# Side-chain swaps in a minibinder against a thiamine phosphate synthase/TenI domain protein

The site posed a mixed chemical problem: aromatic and aliphatic side chains lay among lysines, amides and exposed backbone, mostly on loops. A binder had to cover greasy surface while leaving the polar groups with partners. The target was a thiamine phosphate synthase/TenI domain-containing protein from Candidatus Pelagibacterales, and the binder a 71-residue helical miniprotein. All structures and changes in binding were computed, and none was measured.

Target sequence: MPKNIALIYRNYEKKPSKLLITKIRNYCKKREIKFYLANNYKMAVNLNLDGVYLPSFNKQIIFNIFSKRKNFLVLGSAHNIQEIITKQKQGCKLIFLAPIFKVNKKKHFLGINKFNQLSVNKKINFIALGGINNLNIKKINLLNCYGFAGISWIKKNGLRKLRPFLNCLNLQ

Starting binder: SEEKKYELMEKASDLLSKGEEGLEEYKKLSPEEKKHYIALKKFFSGDDDGEDTPEEEKIRKEFVRLYKARN

Structure prediction before any mutation:
């Protein structure tokens, strides 16, 4: 099994049920895969998940308390310098910069140069997210990134029904 | 109306970013502003009191929609 793989569940349209999240957690534990839940930090703690994922729009500072817990990791996403600063204040140890490549009908994406401009702080592990596919995956080598995220692994491993909400983090 | 919705969401989000200081300002909010603050707080934290009310769900979905439209 890939040891550098983690899964992130994100559904902002519908609050995920405890039953669903427990099933995904158990799937991950069986395969020794880390599992993170977007927002819902109380559920992440109560279900003993590996951490929480804070999207760029979640600026709530109270999450700092959880960043000090052993073996509980805080992840975050950002699109610019101001959001990176916010994610640092929230205790994020990994920061996803998105979208790195063009994504369906989105007006803006970072590209390699902007990603590398935003990721100059060596104290932060940056993750490339958005628009990564078989045609551009080699360009990840041009990024100052700790890893990348996408849905490719989700499709290949029989989790297709969950794919709108599930992302796979690949650490390099 | 869309601009008023956005202002309510931004105010709520801004107060949540202030931690304890935002809670003091919460007390001075209008009832509509308080509804947005509570709904977004539940959305961001996953409050353990169970499911969202229909109003809270509406606010969460509007927040996500407005965020996507501007980003």
């Amino acid at each position: 099994m890939p040891k550098n793989i983690a899964l992130i569940y994100r559904n902002y349209e519908k609050k995920p049920s405890k039953l669903l999240i427990t099933k995904i957690r158990n799937y991950c534990k069986k395969r020794e895969i880390k599992f993170y839940l977007a927002n819902n930090y109380k559920m992440a703690v109560n279900l003993n998940l590996d951490g929480v994922y804070l999207p760029s729009f979640n600026k709530q500072i109270i999450f700092n308390i959880f960043s000090k817990r052993k073996n509980f990791l805080v992840l975050g996403s950002a699109h610019n310098i101001q959001e990176i600063i916010t994610k640092q204040k929230q205790g994020c140890k990994l920061i996803f910069l998105a979208p790195i490549f063009k994504v369906n009908k989105k007006k803006h994406f970072l590209g390699i140069n902007k990603f590398n401009q935003l990721s100059v702080n060596k104290k932060i592990n940056f993750i490339a997210l958005g628009g990564i596919n078989n045609l551009n995956i080699k360009k990840i080598n041009l990024l100052n990134c700790y890893g990348f995220a996408g849905i490719s692994w989700i499709k290949k491993n029989g989790l297709r029904k969950l794919r709108p909400f599930l992302n796979c983090l690949n650490l390099q | 109306s869309e601009e008023k919705k956005y202002e309510l969401m931004e105010k709520a989000s801004d107060l949540l970013s202030k931690g304890e200081e935002g809670l003091e300002e919460y007390k001075k909010l209008s009832p509509e502003e308080k509804k947005h603050y509570i709904a977004l707080k539940k959305f961001f934290s996953g409050d353990d009191d169970g499911e969202d009310t229909p109003e809270e769900e509406k606010i969460r979905k509007e927040f996500v929609r407005l965020y996507k439209a501007r980003n």

Each mutant was built from and compared with the baseline, the best design up to that point.

## Tyr67Trp

With Tyr67Trp in helix 4, the binder was predicted to bind far worse. The tyrosine had hydrogen-bonded to target Ser56 and rested against target Phe57. Tryptophan is bulkier and lacks the hydroxyl, but the mutant could not be placed reliably, so the cause remained uncertain.

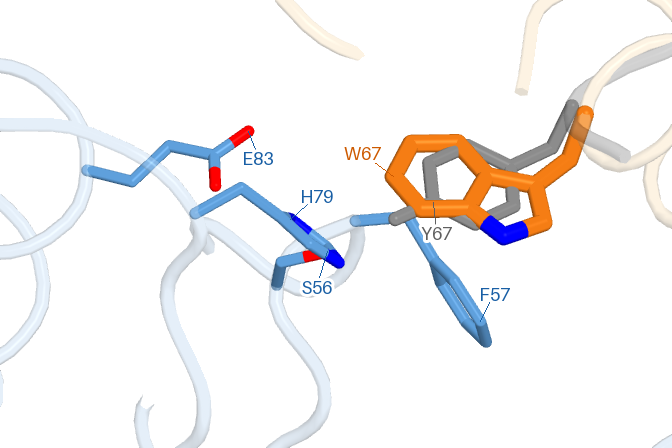
Tyr67Trp overlaid on the earlier pose near target Ser56 and Phe57, with the old side chain gray, the new one orange and target residues blue. The close-ups each come from a single predicted structure, whose polar contacts are dashed; some don't hold up in repeat predictions, and the text doesn't count them.

## Ser17Val

The helix 1 swap Ser17Val underperformed badly in silico. Serine had sat against target Lys59, and no dependable binding geometry emerged for valine. A branched, nonpolar group may have fitted poorly beside that lysine.

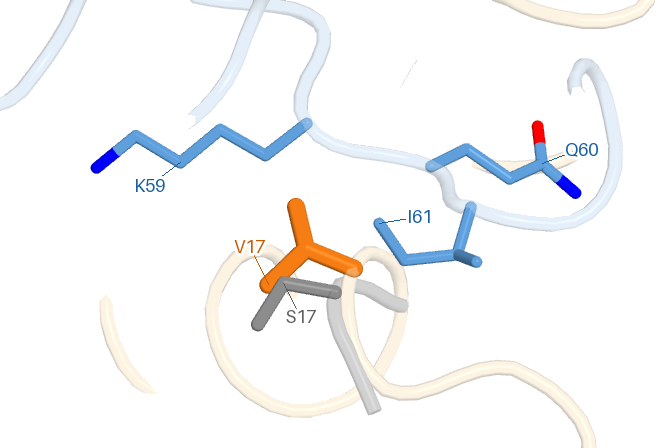
Ser17Val overlaid on the earlier pose beside target Lys59, Gln60 and Ile61.

## Phe44His

Phe44His, in helix 3, was expected to enhance affinity and became the baseline. Both rings lay against target Phe57, Asn58 and Gln60. Histidine added a hydrogen bond to target Asn39, and its backbone paired with that of target Asn40 and Tyr41 in place of a bond to Asn58. The backbone of binder Phe43 also reached target Asn39, and binder Ser45 met target Lys42. Imidazole probably suited this amide-rich spot by combining a flat face with polar edges.

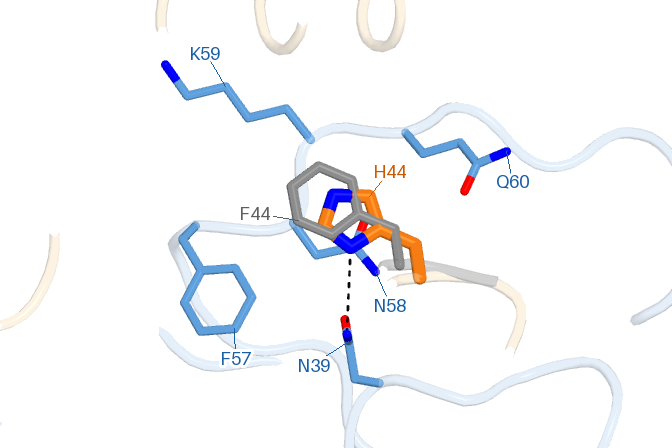
Phe44His among target Asn39, Phe57, Asn58 and Gln60.

## His44Gln

The His44Gln mutant was predicted to bind far worse than the new baseline. Glutamine hydrogen-bonded to the backbone of target Phe57 and Lys59, but gave up the Asn39 bond and the packing against Phe57 and Gln60. Binder Ser45 also lost its backbone pairing with target Tyr41 and Lys42. Polarity without a ring was apparently insufficient.

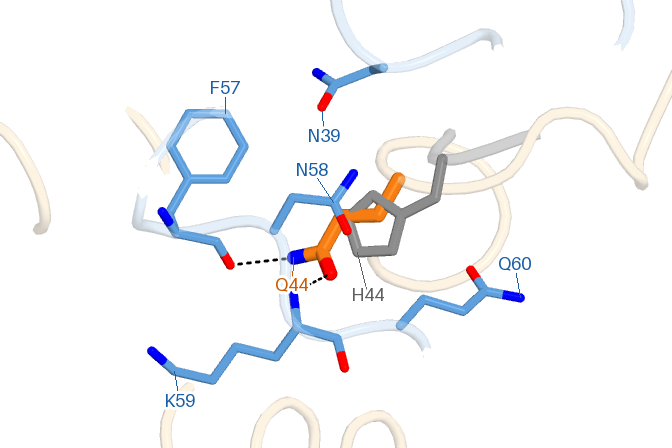
His44Gln with target Asn39 and the loop from Phe57 to Gln60.

## His44Leu

His44Leu underperformed in silico, so histidine stayed. Leucine reproduced the original phenylalanine's contacts with target Phe57, Asn58 and Gln60, but offered no hydrogen bond to Asn39. Farther away, the salt bridge from binder Lys68 to target Glu13 disappeared. Hydrophobic bulk seemed to supply only part of what histidine did.

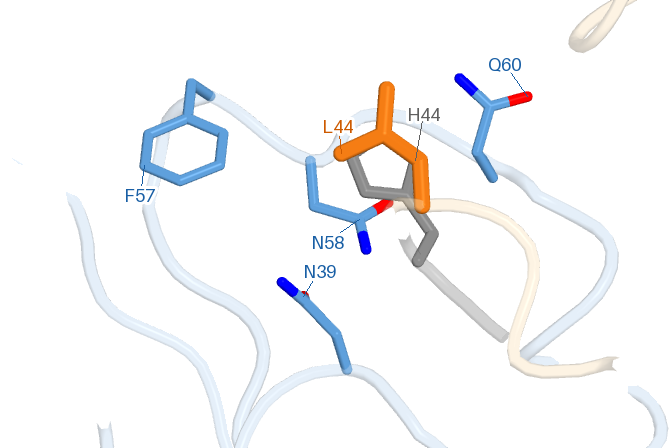
His44Leu beside target Asn39, Phe57, Asn58 and Gln60.

## Leu16Ala and Arg60Ser

Together, Leu16Ala in helix 1 and Arg60Ser in helix 4 were expected to reduce affinity sharply. Leucine had leaned on target Gln60 and paired its backbone with that of Ile61, while arginine had hydrogen-bonded to the backbone of target Tyr12 and Glu13. Both swaps shortened an interface side chain, and no trustworthy complex emerged. Their separate costs were unknown.

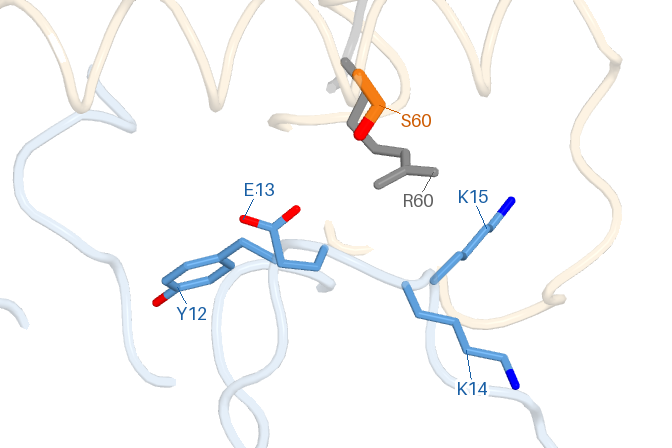
Arg60Ser overlaid on the earlier pose along target Tyr12 to Lys15.

## Phe43Tyr and Gly46Asp

The mutant combining Phe43Tyr in helix 3 with Gly46Asp in the following loop was predicted to bind far worse. Phenylalanine had nestled against target Tyr12 and Phe57, whereas glycine had only grazed target Asn40 and Met43. Burying a hydroxyl or crowding in a carboxylate could each have hurt, but the mutant had no reliable placement and neither swap was tried alone.

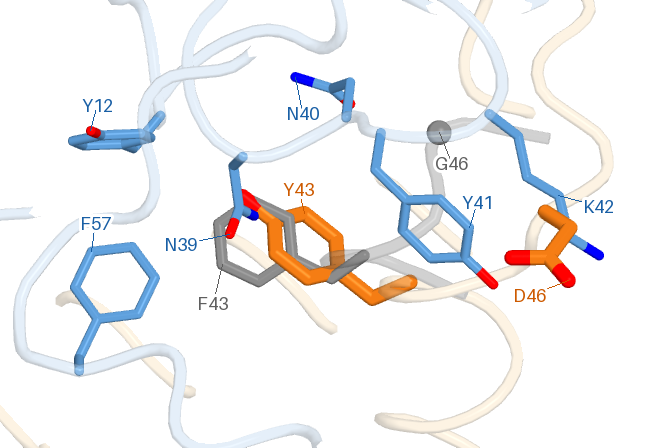
Phe43Tyr and Gly46Asp overlaid on the earlier pose near target Tyr12, Asn40 and Phe57.

## Lys41Arg and Tyr67Trp

Lys41Arg in helix 3, paired with Tyr67Trp, outperformed the baseline in silico, and both swaps were carried forward. Arginine, like lysine, only brushed target Gln60. Tryptophan stayed against target Phe57 without the bond to Ser56. Binder Ser45 gained a hydrogen bond to target Gln60, and binder Asp48 contacted target Lys42. Binder His44 traded its bonds with target Asn39 and Tyr41 for a backbone bond to Asn58.

Tyr67Trp alone had fared badly in the starting design, so its effect may have depended on binder Arg41, His44 or both. Neither new swap could be credited separately.

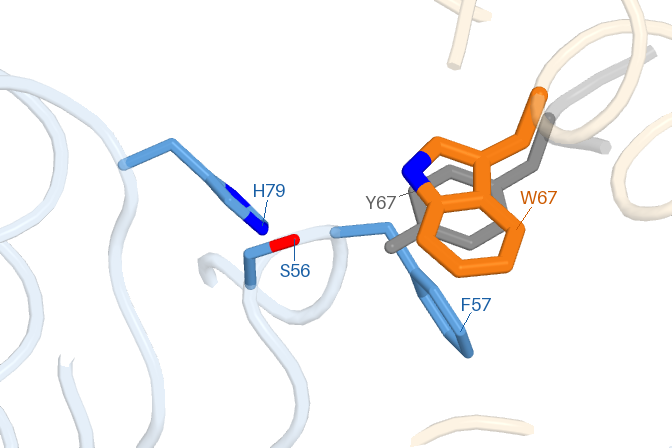
Tyr67Trp beside target Ser56, Phe57 and His79.

## His36Tyr

His36Tyr, in helix 3, was expected to reduce affinity. Neither residue made lasting contact with the target. The hydrogen bond from binder Ser45 to target Gln60 was lost, which suggested an indirect effect on how the helix sat.

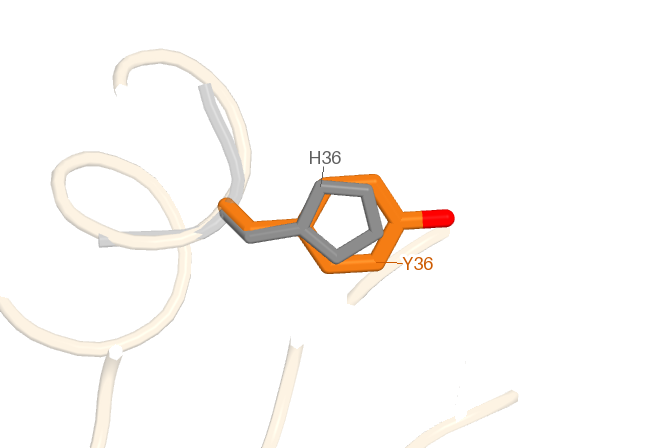
His36Tyr, with no target residue near enough to draw.

## Asp47Gln

The loop mutant Asp47Gln was predicted to bind better and became the baseline. Aspartate had formed a salt bridge with target Lys42 in the starting design, but by now had no consistent partner. Glutamine hydrogen-bonded to target Gln60 and lay against Ile65, while contact with target Lys42 passed from binder Asp48 to Asp49. A longer, neutral side chain plausibly suited a patch where an amide adjoined hydrophobic surface.

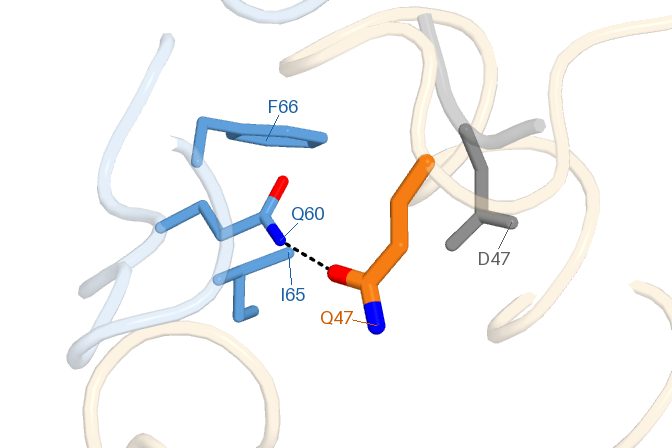
Asp47Gln near target Gln60, Ile65 and Phe66.

## Arg41Leu

Arg41Leu underperformed the baseline in silico. Both side chains merely skimmed target Gln60, yet binder Ser45 and Gln47 lost their hydrogen bonds to it. Binder His44 switched its bond from target Asn58 back to Asn39. New salt bridges from binder Glu10 and Asp14 to target Lys59 apparently did not compensate. Arginine may have supported the polar network indirectly.

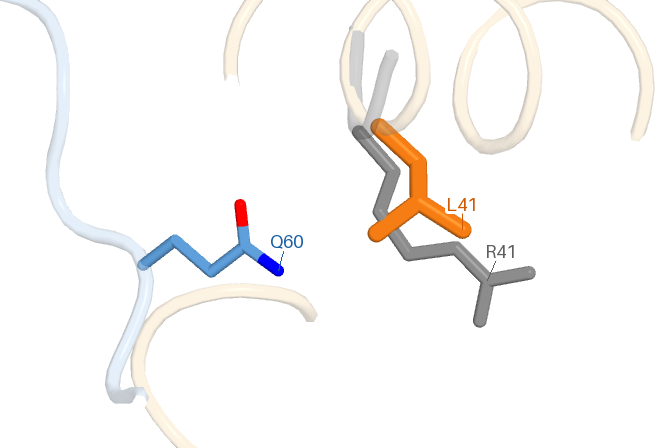
Arg41Leu next to target Gln60.

## His44Leu on the updated baseline

In this later background, His44Leu was expected to reduce affinity greatly. Leucine kept the contacts with target Phe57 and Asn58 but lost Gln60, and binder Asp49 left target Lys42. Histidine had no bond to target Asn39 in this baseline, so that bond could not be its whole advantage. The shape and polarity of the ring were a likelier explanation.

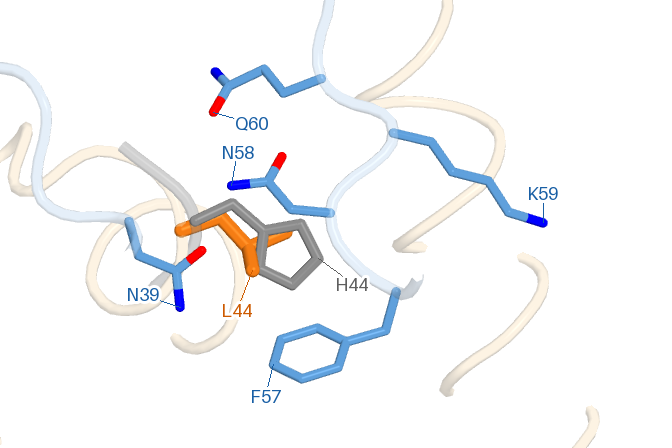
His44Leu among target Asn39, Phe57, Asn58 and Gln60.

## Ser45Ile and Trp67Tyr

With Ser45Ile in helix 3 and the reversion Trp67Tyr, the binder was predicted to bind far worse. Isoleucine retained the backbone pairing with target Tyr41 and Lys42 and touched Gln60 and Phe66, but lacked serine's hydrogen bond to Gln60. Binder Gln47 lost its bond to that residue too. Tyrosine regained its bond to target Ser56. The disrupted polar network was a plausible cause, although the swaps were not separated.

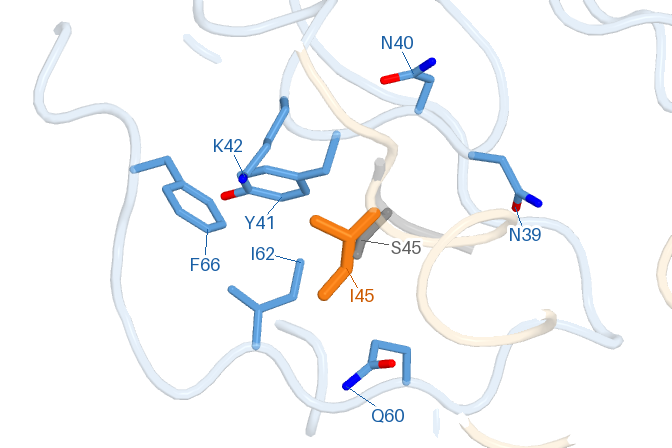
Ser45Ile among target Tyr41, Lys42, Gln60, Ile62 and Phe66.

## Arg60Phe

Arg60Phe underperformed by a wide margin in silico. Arginine had hydrogen-bonded to the backbone of target Tyr12 and Glu13, which a phenyl ring cannot do. As with the earlier mutant carrying serine here, no convincing complex was found, consistent with a need for a long hydrogen-bond donor.

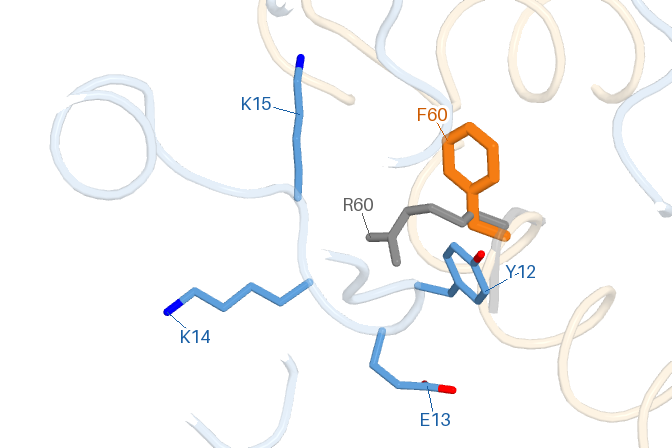
Arg60Phe overlaid on the earlier pose along target Tyr12 to Lys15.

## Leu16Met and Glu20Asn

Leu16Met in helix 1 and Glu20Asn in helix 2 were jointly expected to reduce affinity steeply. Methionine preserved leucine's contacts with target Gln60 and Ile61, but the shorter asparagine scarcely reached target Phe63, on which glutamate had rested. Binder Ser45 and Gln47 lost their hydrogen bonds to target Gln60, as did binder His44 to target Asn58. Either swap could have shifted the fit.

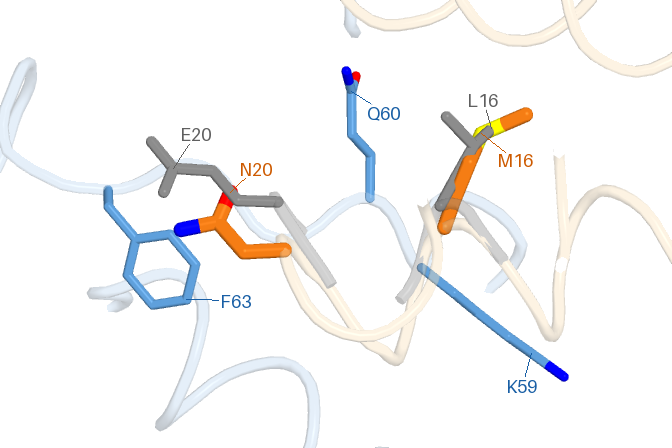
Leu16Met and Glu20Asn near target Lys59, Gln60 and Phe63.

## Leu15Ala

The helix 1 mutant Leu15Ala was predicted to bind far worse. Neither side chain engaged the target steadily, but binder Leu16 came away from target Gln60 and Ile61, and binder Glu20 from target Phe63. Gains elsewhere, including a salt bridge from binder Asp14 to target Lys59, seemed too little. Leucine had probably braced this part of the binder.

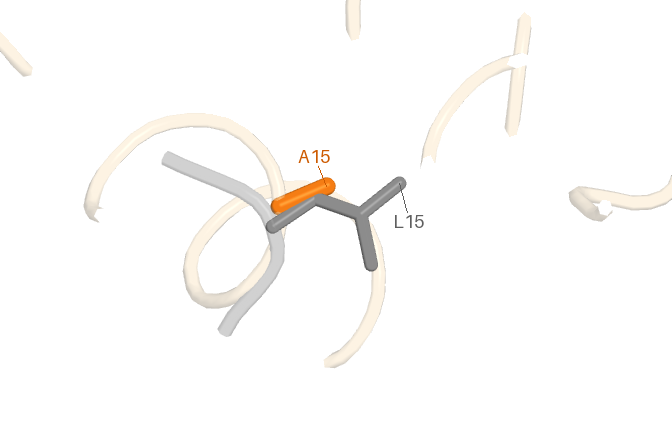
Leu15Ala with the old binder overlaid on the new pose and no target residue near enough to draw.

## The resulting design and what the target favored

The best design was the Asp47Gln mutant, which also carried Lys41Arg, Phe44His and Tyr67Trp. It was predicted to bind far better than the start, with a confidently modelled interface.

Final binder: SEEKKYELMEKASDLLSKGEEGLEEYKKLSPEEKKHYIALRKFHSGQDDGEDTPEEEKIRKEFVRLWKARN

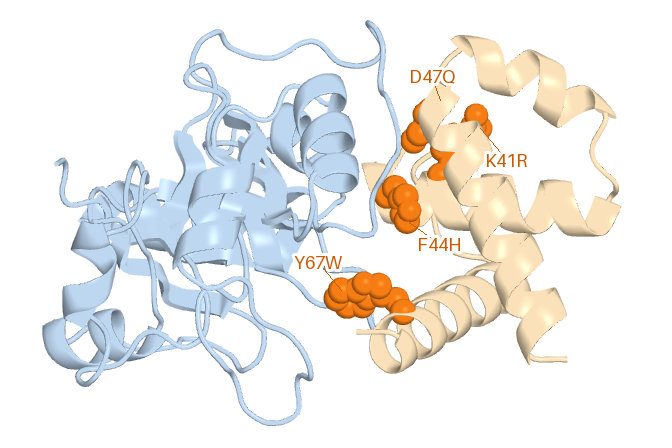
The whole final complex, with the target pale blue, the binder pale orange and the side chains that differ from the start as orange spheres.

The predictions favored hydrophobic cover for the target's aromatic residues: binder Phe43, Phe63 and Trp67 against target Phe57, and binder Phe43 and Val64 against target Tyr12. The choice of ring at binder position 67 appeared to depend on context. At position 44, histidine's small polar ring did better than phenylalanine, leucine or glutamine.

Around that core, they favored neutral hydrogen-bonding side chains, binder Ser45 and Gln47, facing target Gln60, with the Ser45 backbone paired to target Tyr41 and Lys42. On one flank, the long basic side chains of binder Arg60 and Lys68 held the target loop at Tyr12 and Glu13. On the other, binder Leu16, Ser17 and Glu20 lined the target loop from Lys59 to Phe63.

The predictions argued against replacing binder Arg60, putting valine at position 17, or trading the hydrogen bonds to target Gln60 for greasy contacts or peripheral salt bridges. They also favored keeping binder Leu15, His36 and Arg41, where swaps lowered predicted binding despite little or no direct contact with the target.